# Side-chain replacements in a minibinder against a type I restriction-modification specificity protein

The target was a type I restriction-modification DNA specificity domain-containing protein from the Terrabacteria group, possibly a single domain of it.

Target sequence: MANFRNGKGHEKDIVADGRYIVVNSKFISTSGQVKKFSNKQICPLFTDDILMVMSDLPNGRALAKCYLVEADDRYTLNQRIGALSVKKHNVVDTKYLFYILNRNEQLLRYDNGVDQTNLKKNDILSIRIPVPAMDVQKQIVEVLDRFDAICNDLSIGLPAEIEARQIQYEYYLDKLLTFEKMAS

Starting binder, 68 residues forming two helices: MWDDLKNYFKVAKEVFKQIFKEIAELEEKGELTEEQKKRKEKLEKRFKELLEAGKELSKIIEKLEKEQ

A model of the two together, with the target as the first chain:
Amino acid sequence: MANFRNGKGHEKDIVADGRYIVVNSKFISTSGQVKKFSNKQICPLFTDDILMVMSDLPNGRALAKCYLVEADDRYTLNQRIGALSVKKHNVVDTKYLFYILNRNEQLLRYDNGVDQTNLKKNDILSIRIPVPAMDVQKQIVEVLDRFDAICNDLSIGLPAEIEARQIQYEYYLDKLLTFEKMAS
Amino acid sequence: MWDDLKNYFKVAKEVFKQIFKEIAELEEKGELTEEQKKRKEKLEKRFKELLEAGKELSKIIEKLEKEQ
């Protein structure tokens, strides 16, 4: 369903004013806000490449987090980051695959809570993903794009601790979202 | 199979919790500044939009599960 490429180390080539953005775990975990640069594009990346963090500390929030490349000739792939590209675009939409892979539970299960997790090529390529009809994939993408845009517009950060009054709101929220799923 | 799509409901639930918490905190302050009023109105609008998106995704998943 997708081609896979490994990144390579860039540590010797990091420069403050480099031409290429080095995609590492920090870049992906900050959604592109923290950048390092290199004048060498050791592992070129292209528009529609799906990048994935392959290594993280136990209980980390970056493992399997994905980033969608939006431009050619801007990025280079660092070690411990994988790049996936769709083989057959008439079967799988790239943004659909991006949303399905992002923090996918089948990959997060490799985190045992004790040791550093290092996903392998075959761990990633062996996960099972649903492949509905293309028009359904695009409907799902449209909905998830709206969800993402709303979250970014609100600048919602880390969850706050629960208070007693919040329990009432959670009840109604769970009823609206969970009940609709369970009733089906 | 469709559990991968259902993970977005967990994210939506956390976003809803944050929205309700912030609205509740604003309502406890009594009289709000103009900036606080704008923030509250934005939260309420985005909550409705997010709820509609979640309902749409739920319908899509329900349809797909019936087709299995």
């Amino acid at each position: 369903m997708a081609n896979f490429r490994n990144g390579k180390g860039h540590e010797k080539d990091i420069v403050a004013d480099g031409r290429y953005i080095v995609v590492n775990s920090k870049f992906i975990s900050t959604s592109g806000q923290v950048k390092k640069f290199s004048n060498k594009q050791i592992c070129p990346l292209f528009t529609d490449d799906i990048l994935m963090v392959m290594s993280d500390l136990p209980n980390g929030r970056a493992l399997a987090k994905c980033y969608l490349v939006e431009a050619d000739d801007r990025y280079t792939l660092n070690q411990r980051i994988g790049a996936l590209s769709v083989k057959k675009h008439n079967v799988v939409d790239t943004k659909y695959l991006f949303y399905i892979l992002n923090r996918n539970e089948q990959l997060l299960r490799y985190d045992n809570g004790v040791d550093q997790t290092n996903l392998k090529k075959n761990d990633i390529l062996s996960i099972r993903i649903p492949v509905p009809a293309m028009d359904v994939q695009k409907q799902i993408v449209e909905v998830l794009d709206r969800f993402d845009a709303i979250c970014n517009d609100l600048s919602i950060g880390l969850p706050a601790e629960i208070e007693a009054r919040q329990i009432q709101y959670e009840y109604y929220l769970d009823k609206l979202l969970t009940f609709e799923k369970m009733a089906s | 199979m469709w559990d991968d799509l259902k993970n977005y409901f967990k994210v939506a639930k956390e976003v809803f919790k944050q929205i309700f918490k912030e609205i509740a905190e604003l309502e406890e302050k009594g009289e709000l500044t103009e900036e606080q009023k704008k923030r509250k109105e934005k939260l309420e609008k985005r909550f409705k939009e997010l709820l509609e998106a979640g309902k749409e995704l739920s319908k899509i998943i329900e349809k797909l599960e019936k087709e299995q």

The site was largely helical, comprising target residues around Y99–E105 and a long stretch from P130 to M182. All structures were modelled, and every verdict on binding came from a computed assessment of the interface rather than a measurement. Each candidate was built from, and compared with, the best design so far, termed the parent.

## W2I/F20L

Predicted binding after W2I/F20L was greatly reduced. In the parent, binder W2 lay against target P130 and P132, and binder F20 against target Y169. The candidate could not be placed reliably. Both replacements removed aromatic rings, which stack well on proline and tyrosine, so either could have been responsible.

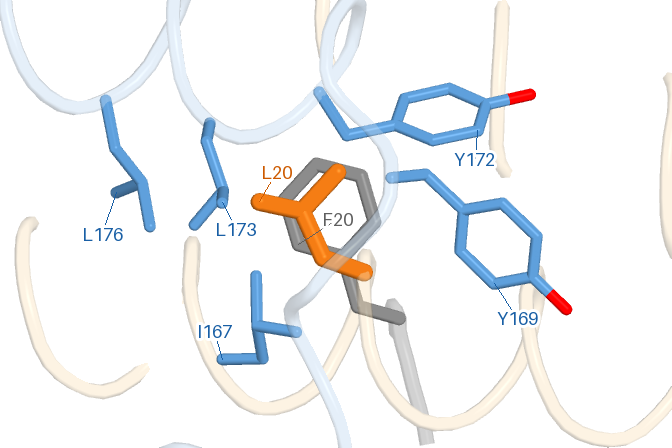
F20L near target Y169, Y172 and L173, with the old side chain gray, the new one orange and target residues blue. The close-ups each come from a single predicted structure, whose polar contacts are dashed; a bond that most other predictions lack is treated as absent in the text.

## L5N/I60V

Against the parent, L5N/I60V was predicted to bind far more weakly. Binder L5 had touched target I100 and I140, and binder I60 had touched target Q139 and I140. No dependable pose emerged. A polar amide and a shorter side chain may together have left target I140 poorly covered.

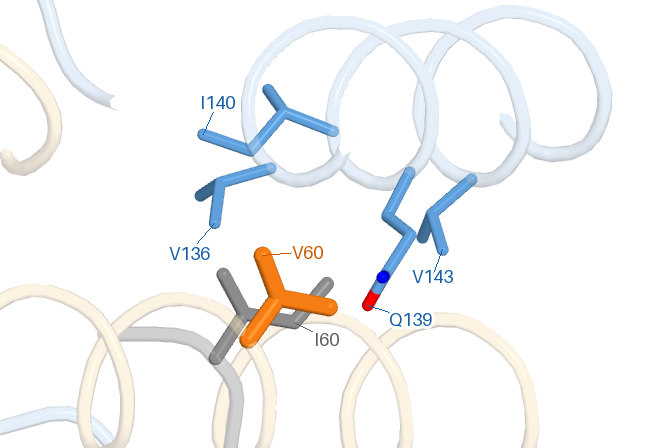
I60V near target V136, Q139, I140 and V143.

## Y8H/K10E/E56R

With Y8H/K10E/E56R, expected binding went down sharply. Binder Y8 had hydrogen-bonded to the backbone of target Y99 and rested on target Y99 and L144. Binder E56 had formed a salt bridge with target R146, while binder K10 had no stable partner. The new pose was uncertain, but histidine lacks tyrosine's reach, and arginine would probably repel target R146.

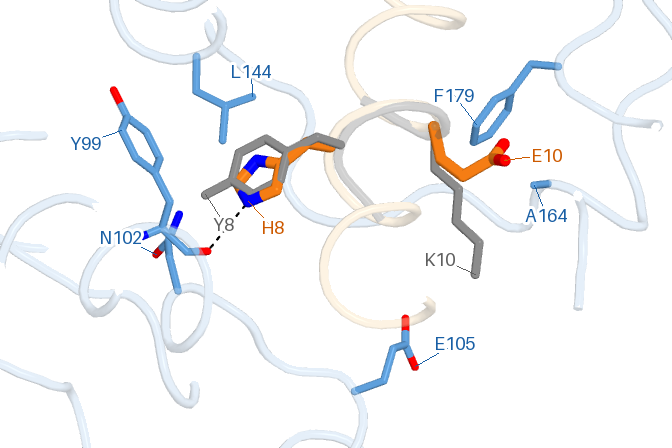
Y8H and K10E with target Y99, N102, E105 and L144.

## M1F/Q18L

The modelled effect of M1F/Q18L was to reduce binding greatly. Binder M1 had contacted target P130, and binder Q18 had contacted target I156 and L158. The candidate had no trustworthy pose. These largely nonpolar neighbours offered no obvious reason to reject hydrophobic replacements.

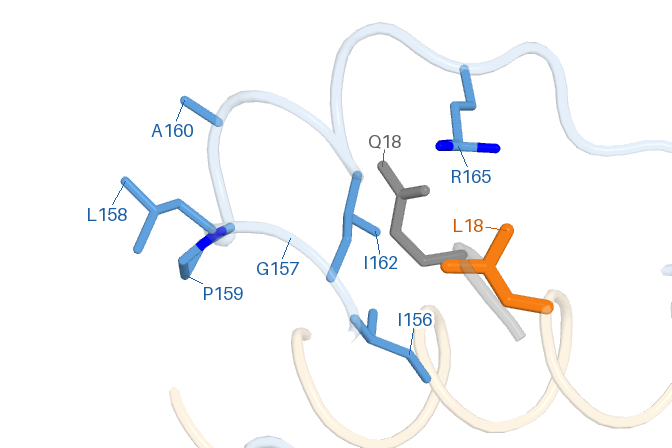
Q18L near target I156, L158, P159 and R165.

## K10E/E14D/E27L

K10E/E14D/E27L was predicted to be a much poorer binder. None of the three binder positions had held a persistent target contact, and the candidate's placement was unresolved, so the contacts did not explain the loss.

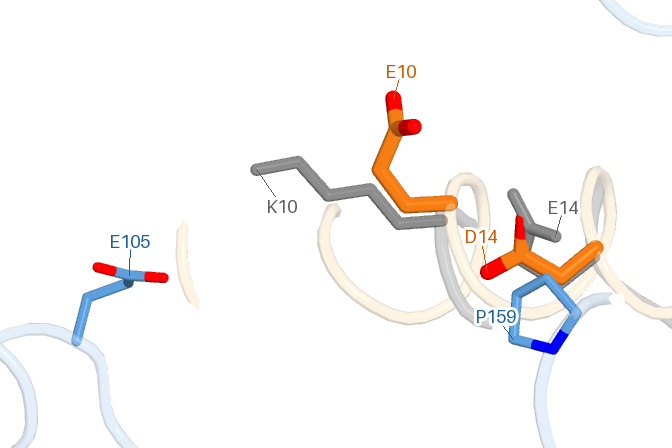
K10E and E14D with target E105 and P159.

## L50S/E65H

In the prediction, L50S/E65H seemed to hurt binding badly. Binder L50 had sat against target F147 and I150, whereas binder E65 only grazed target S184. No reliable complex was obtained. A small, polar serine facing that hydrophobic patch was the likelier cause, although it was not tested alone.

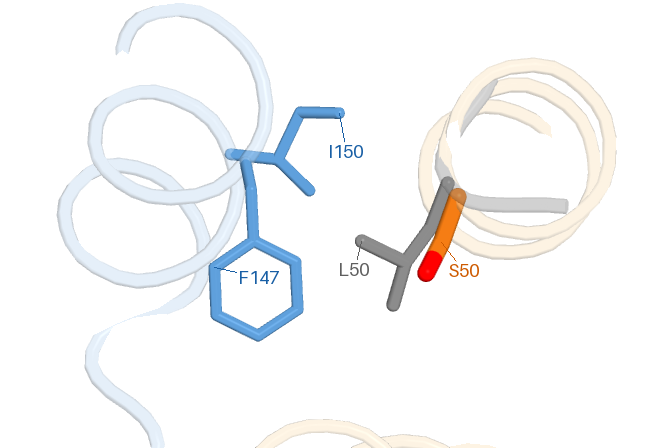
L50S near target F147 and I150, with the candidate overlaid on the parent's pose.

## D4Q/R39Y

Predicted binding after D4Q/R39Y was improved. Binder D4 had hydrogen-bonded to target N104 and Q106. Q4 instead bonded to the backbone of target Y99, I100 and N102, while still resting on I100. Glutamine is longer than aspartate and can donate hydrogen bonds, which plausibly suited this backbone. Binder R39 had bonded to the backbone of target L154, but Y39 found no lasting partner.

The pose shifted: binder Y8 gained a hydrogen bond to target N102, binder L57 reached target V143, and binder L5 left target I100. The pair was carried forward into the new parent.

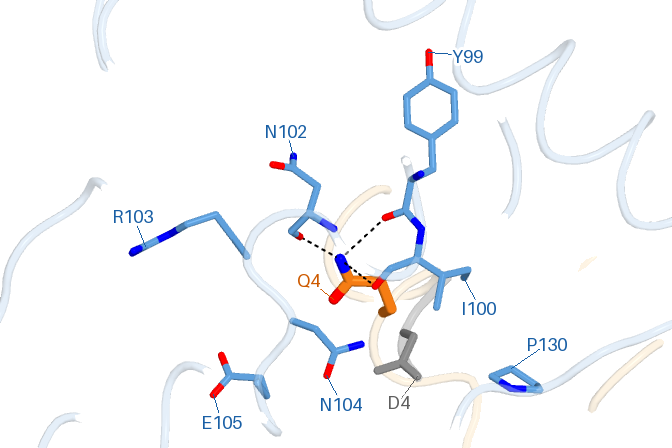
D4Q near target Y99, I100, N102 and N104.

## Y8L/E14M/E28S

Relative to the new parent, Y8L/E14M/E28S was expected to bind much more weakly. Binder Y8 had engaged target Y99, N102 and L144, binder E28 had paired with target R165, and binder E14 had only brushed target Y169. The candidate's pose was undetermined. Leucine cannot reproduce tyrosine's hydrogen bonds, nor serine a salt bridge, and both losses may have mattered.

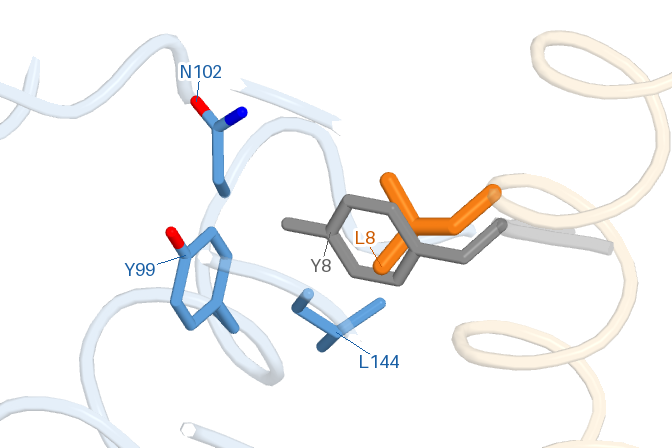
Y8L near target Y99, N102 and L144.

## L5Q/E14R/E25D

On making L5Q/E14R/E25D, computed binding fell steeply. Binder L5 had contacted target I140, while binder E14 and E25 were marginal to target Y169 and E163, respectively. No credible pose was found. As with L5N, a polar amide probably made a poor partner for isoleucine.

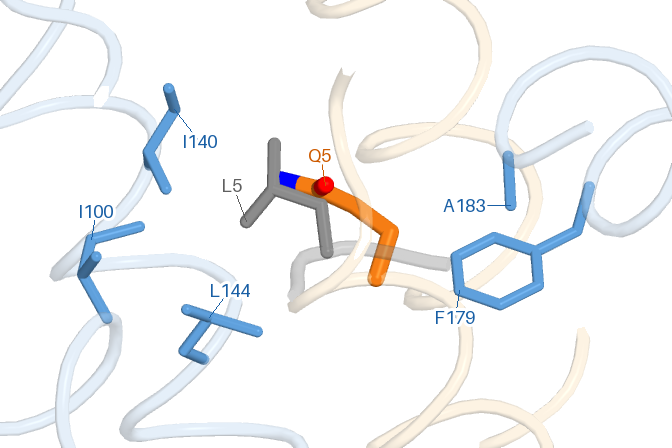
L5Q near target I100, I140 and L144.

## L5V/L51V/L57P

L5V/L51V/L57P greatly reduced predicted binding. Binder L5 had covered target I140, binder L57 had covered target V143 and F147, and binder L51 had no regular contact. The candidate could not be positioned with confidence. Valine shortens the reach of leucine, and proline probably disrupted the binder's second helix.

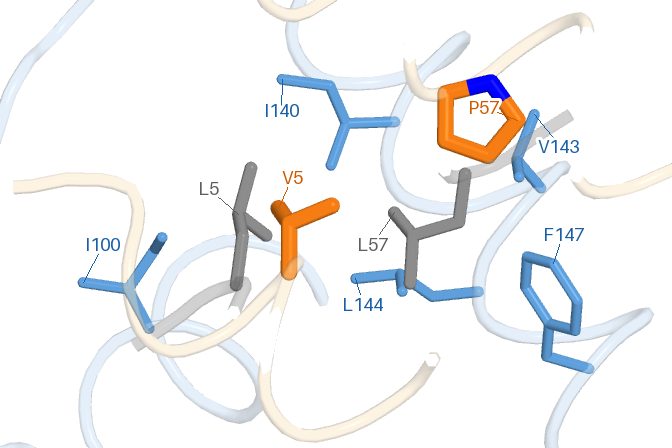
L57P and L5V with target I140, V143 and F147.

## M1G/Q18K/R46N

M1G/Q18K/R46N was predicted to be a better binder. G1 gave up the contact of binder M1 with target P130. Binder Q18 had only skimmed target L158 and Y169, whereas K18 hydrogen-bonded to target Q168 and lay along target Y172, as lysine's amine and long aliphatic stem allow. Binder R46 had rested on target I150 and L154 and formed a salt bridge with D153; N46 made a hydrogen bond to target D153 instead.

In the shifted pose, binder Y8 gained target F147 and F179, and binder F9 gained target F147. Binder Q4 lost its hold on target Y99 and I100. Broader aromatic packing may have outweighed the losses, but no single replacement could be credited. All three were carried forward.

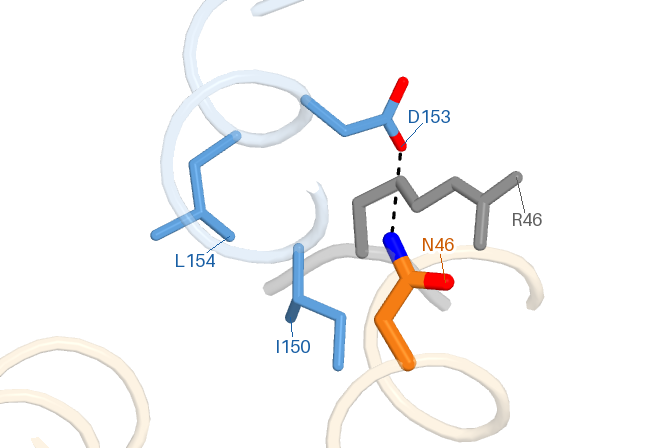
R46N near target I150, D153 and L154.

## Y39T/I60H

Y39T/I60H appeared to harm modelled binding severely. In this parent, binder Y39 bonded to the backbone of target L154 and spread over target L154, G157, L158 and P159. Binder I60 still met target Q139 and I140. The candidate lacked a reliable pose. Threonine was probably too short to span the loop, and histidine may have been too polar for target I140.

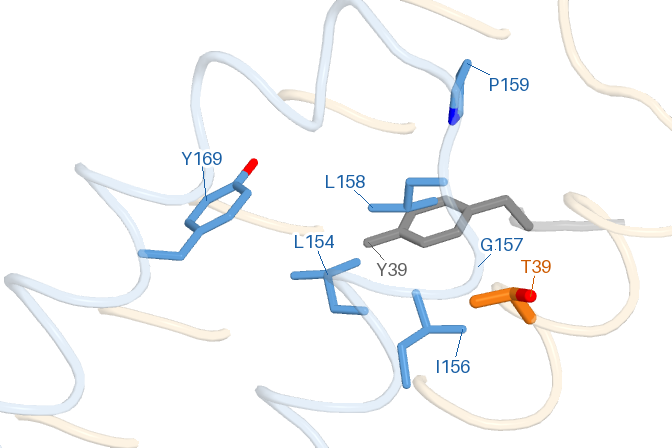
Y39T near target L154, G157, L158 and P159.

## F9L/G54M

Computed binding after F9L/G54M was improved. Binder F9 had contacted target F147, and L9 no longer did so. M54 took up contact with that ring, where binder G54 had offered nothing. Methionine's flexible nonpolar side chain suits an aromatic surface, and it favors a helix more than glycine does, so both properties may have helped.

As the pose moved, binder Q4 regained its packing on target I100 and its bonds to the backbone of target Y99 and I100. Binder F16 left target I150 and L154, and binder L26 left target E161. Both replacements entered the parent.

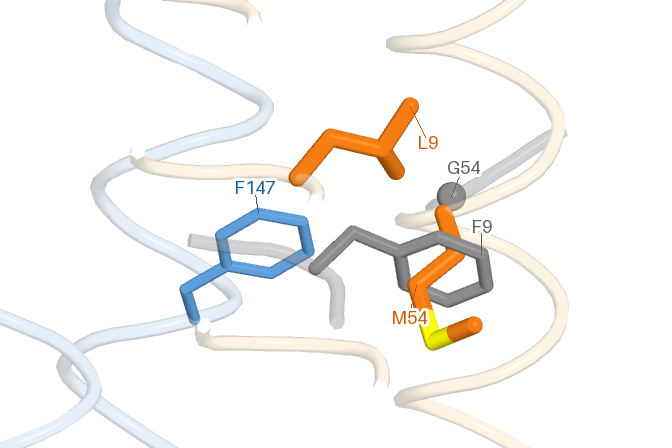
F9L and G54M with target F147.

## K18F/K42G/E49V

K18F/K42G/E49V and the parent were predicted to bind about equally. Binder F18 lay against target Y172, as K18 had. G42 lost the contact of binder K42 with target D153. Binder V49 kept the contact of E49 with target I150 and added target R146, while binder N46 lost target L154. Small gains and losses may have cancelled, and the parent was retained.

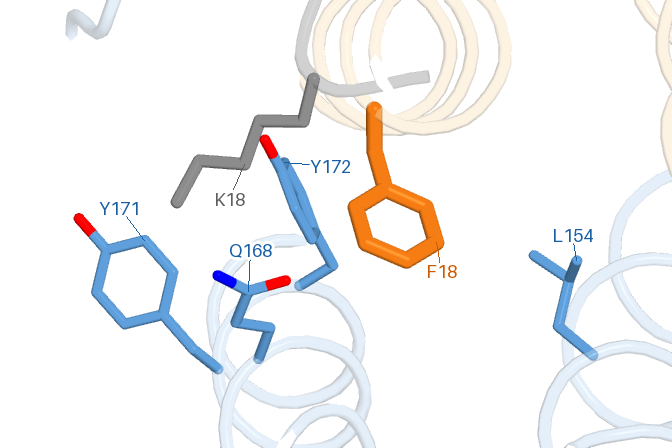
K18F near target Q168, Y171 and Y172.

## E56K/L57V

With E56K/L57V, predicted binding dropped sharply. Binder E56 had formed a salt bridge with target R146, despite lying near the like-charged target E142, and binder L57 had contacted target F147. Both new side chains settled on target V143 instead. In the altered pose, binder L5 regained target I100, but binder Q4 lost its bond to that residue's backbone. Losing the salt bridge and the packing on target F147 probably outweighed any relief of repulsion.

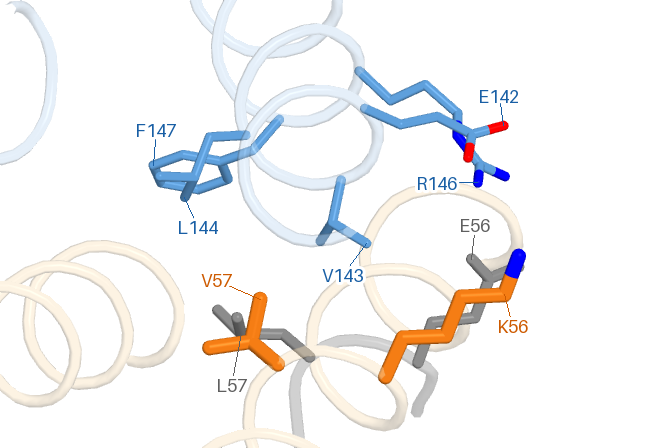
E56K and L57V near target E142, V143, R146 and F147.

## Final design

The best design was the F9L/G54M candidate, which carried M1G/D4Q/F9L/Q18K/R39Y/R46N/G54M relative to the start. Its predicted binding was far better than that of the starting binder, and its interface was modelled with confidence.

Final sequence: GWDQLKNYLKVAKEVFKKIFKEIAELEEKGELTEEQKKYKEKLEKNFKELLEAMKELSKIIEKLEKEQ

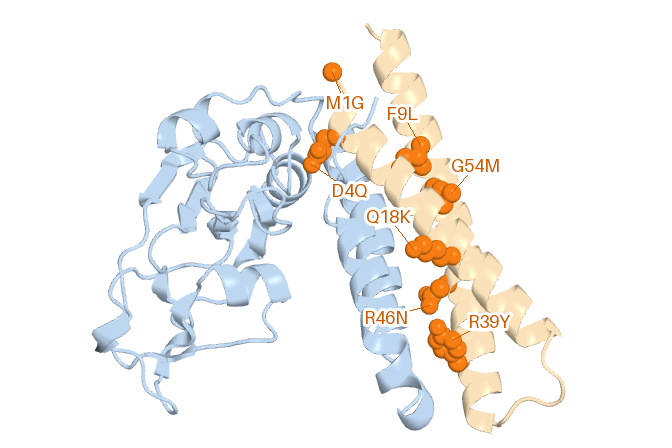
The final complex, with the target pale blue, the binder pale orange and side chains differing from the start as orange spheres.

## What the predictions favored

Because replacements were always made in groups, these preferences remain inferences. The predictions favored nonpolar coverage of target F147 and I150, chiefly by binder L50, M54 and L57, and of target I140 by binder L5 and I60. They favored large aromatics on the binder: W2 against target P130 and P132, Y8 against target Y99, L144 and F179, and Y39, which ended against target L158 and Y169. Binder position 18 accepted either lysine or phenylalanine beside target Y172.

The favored polar partners were binder Q4 for the backbone of target Y99, I100 and N102, binder N46 for target D153, and an acidic binder residue 56 for target R146. The changes to avoid were smaller or polar side chains at binder positions 5, 8, 50, 57 and 60, a positive charge at 56, and proline within the second helix.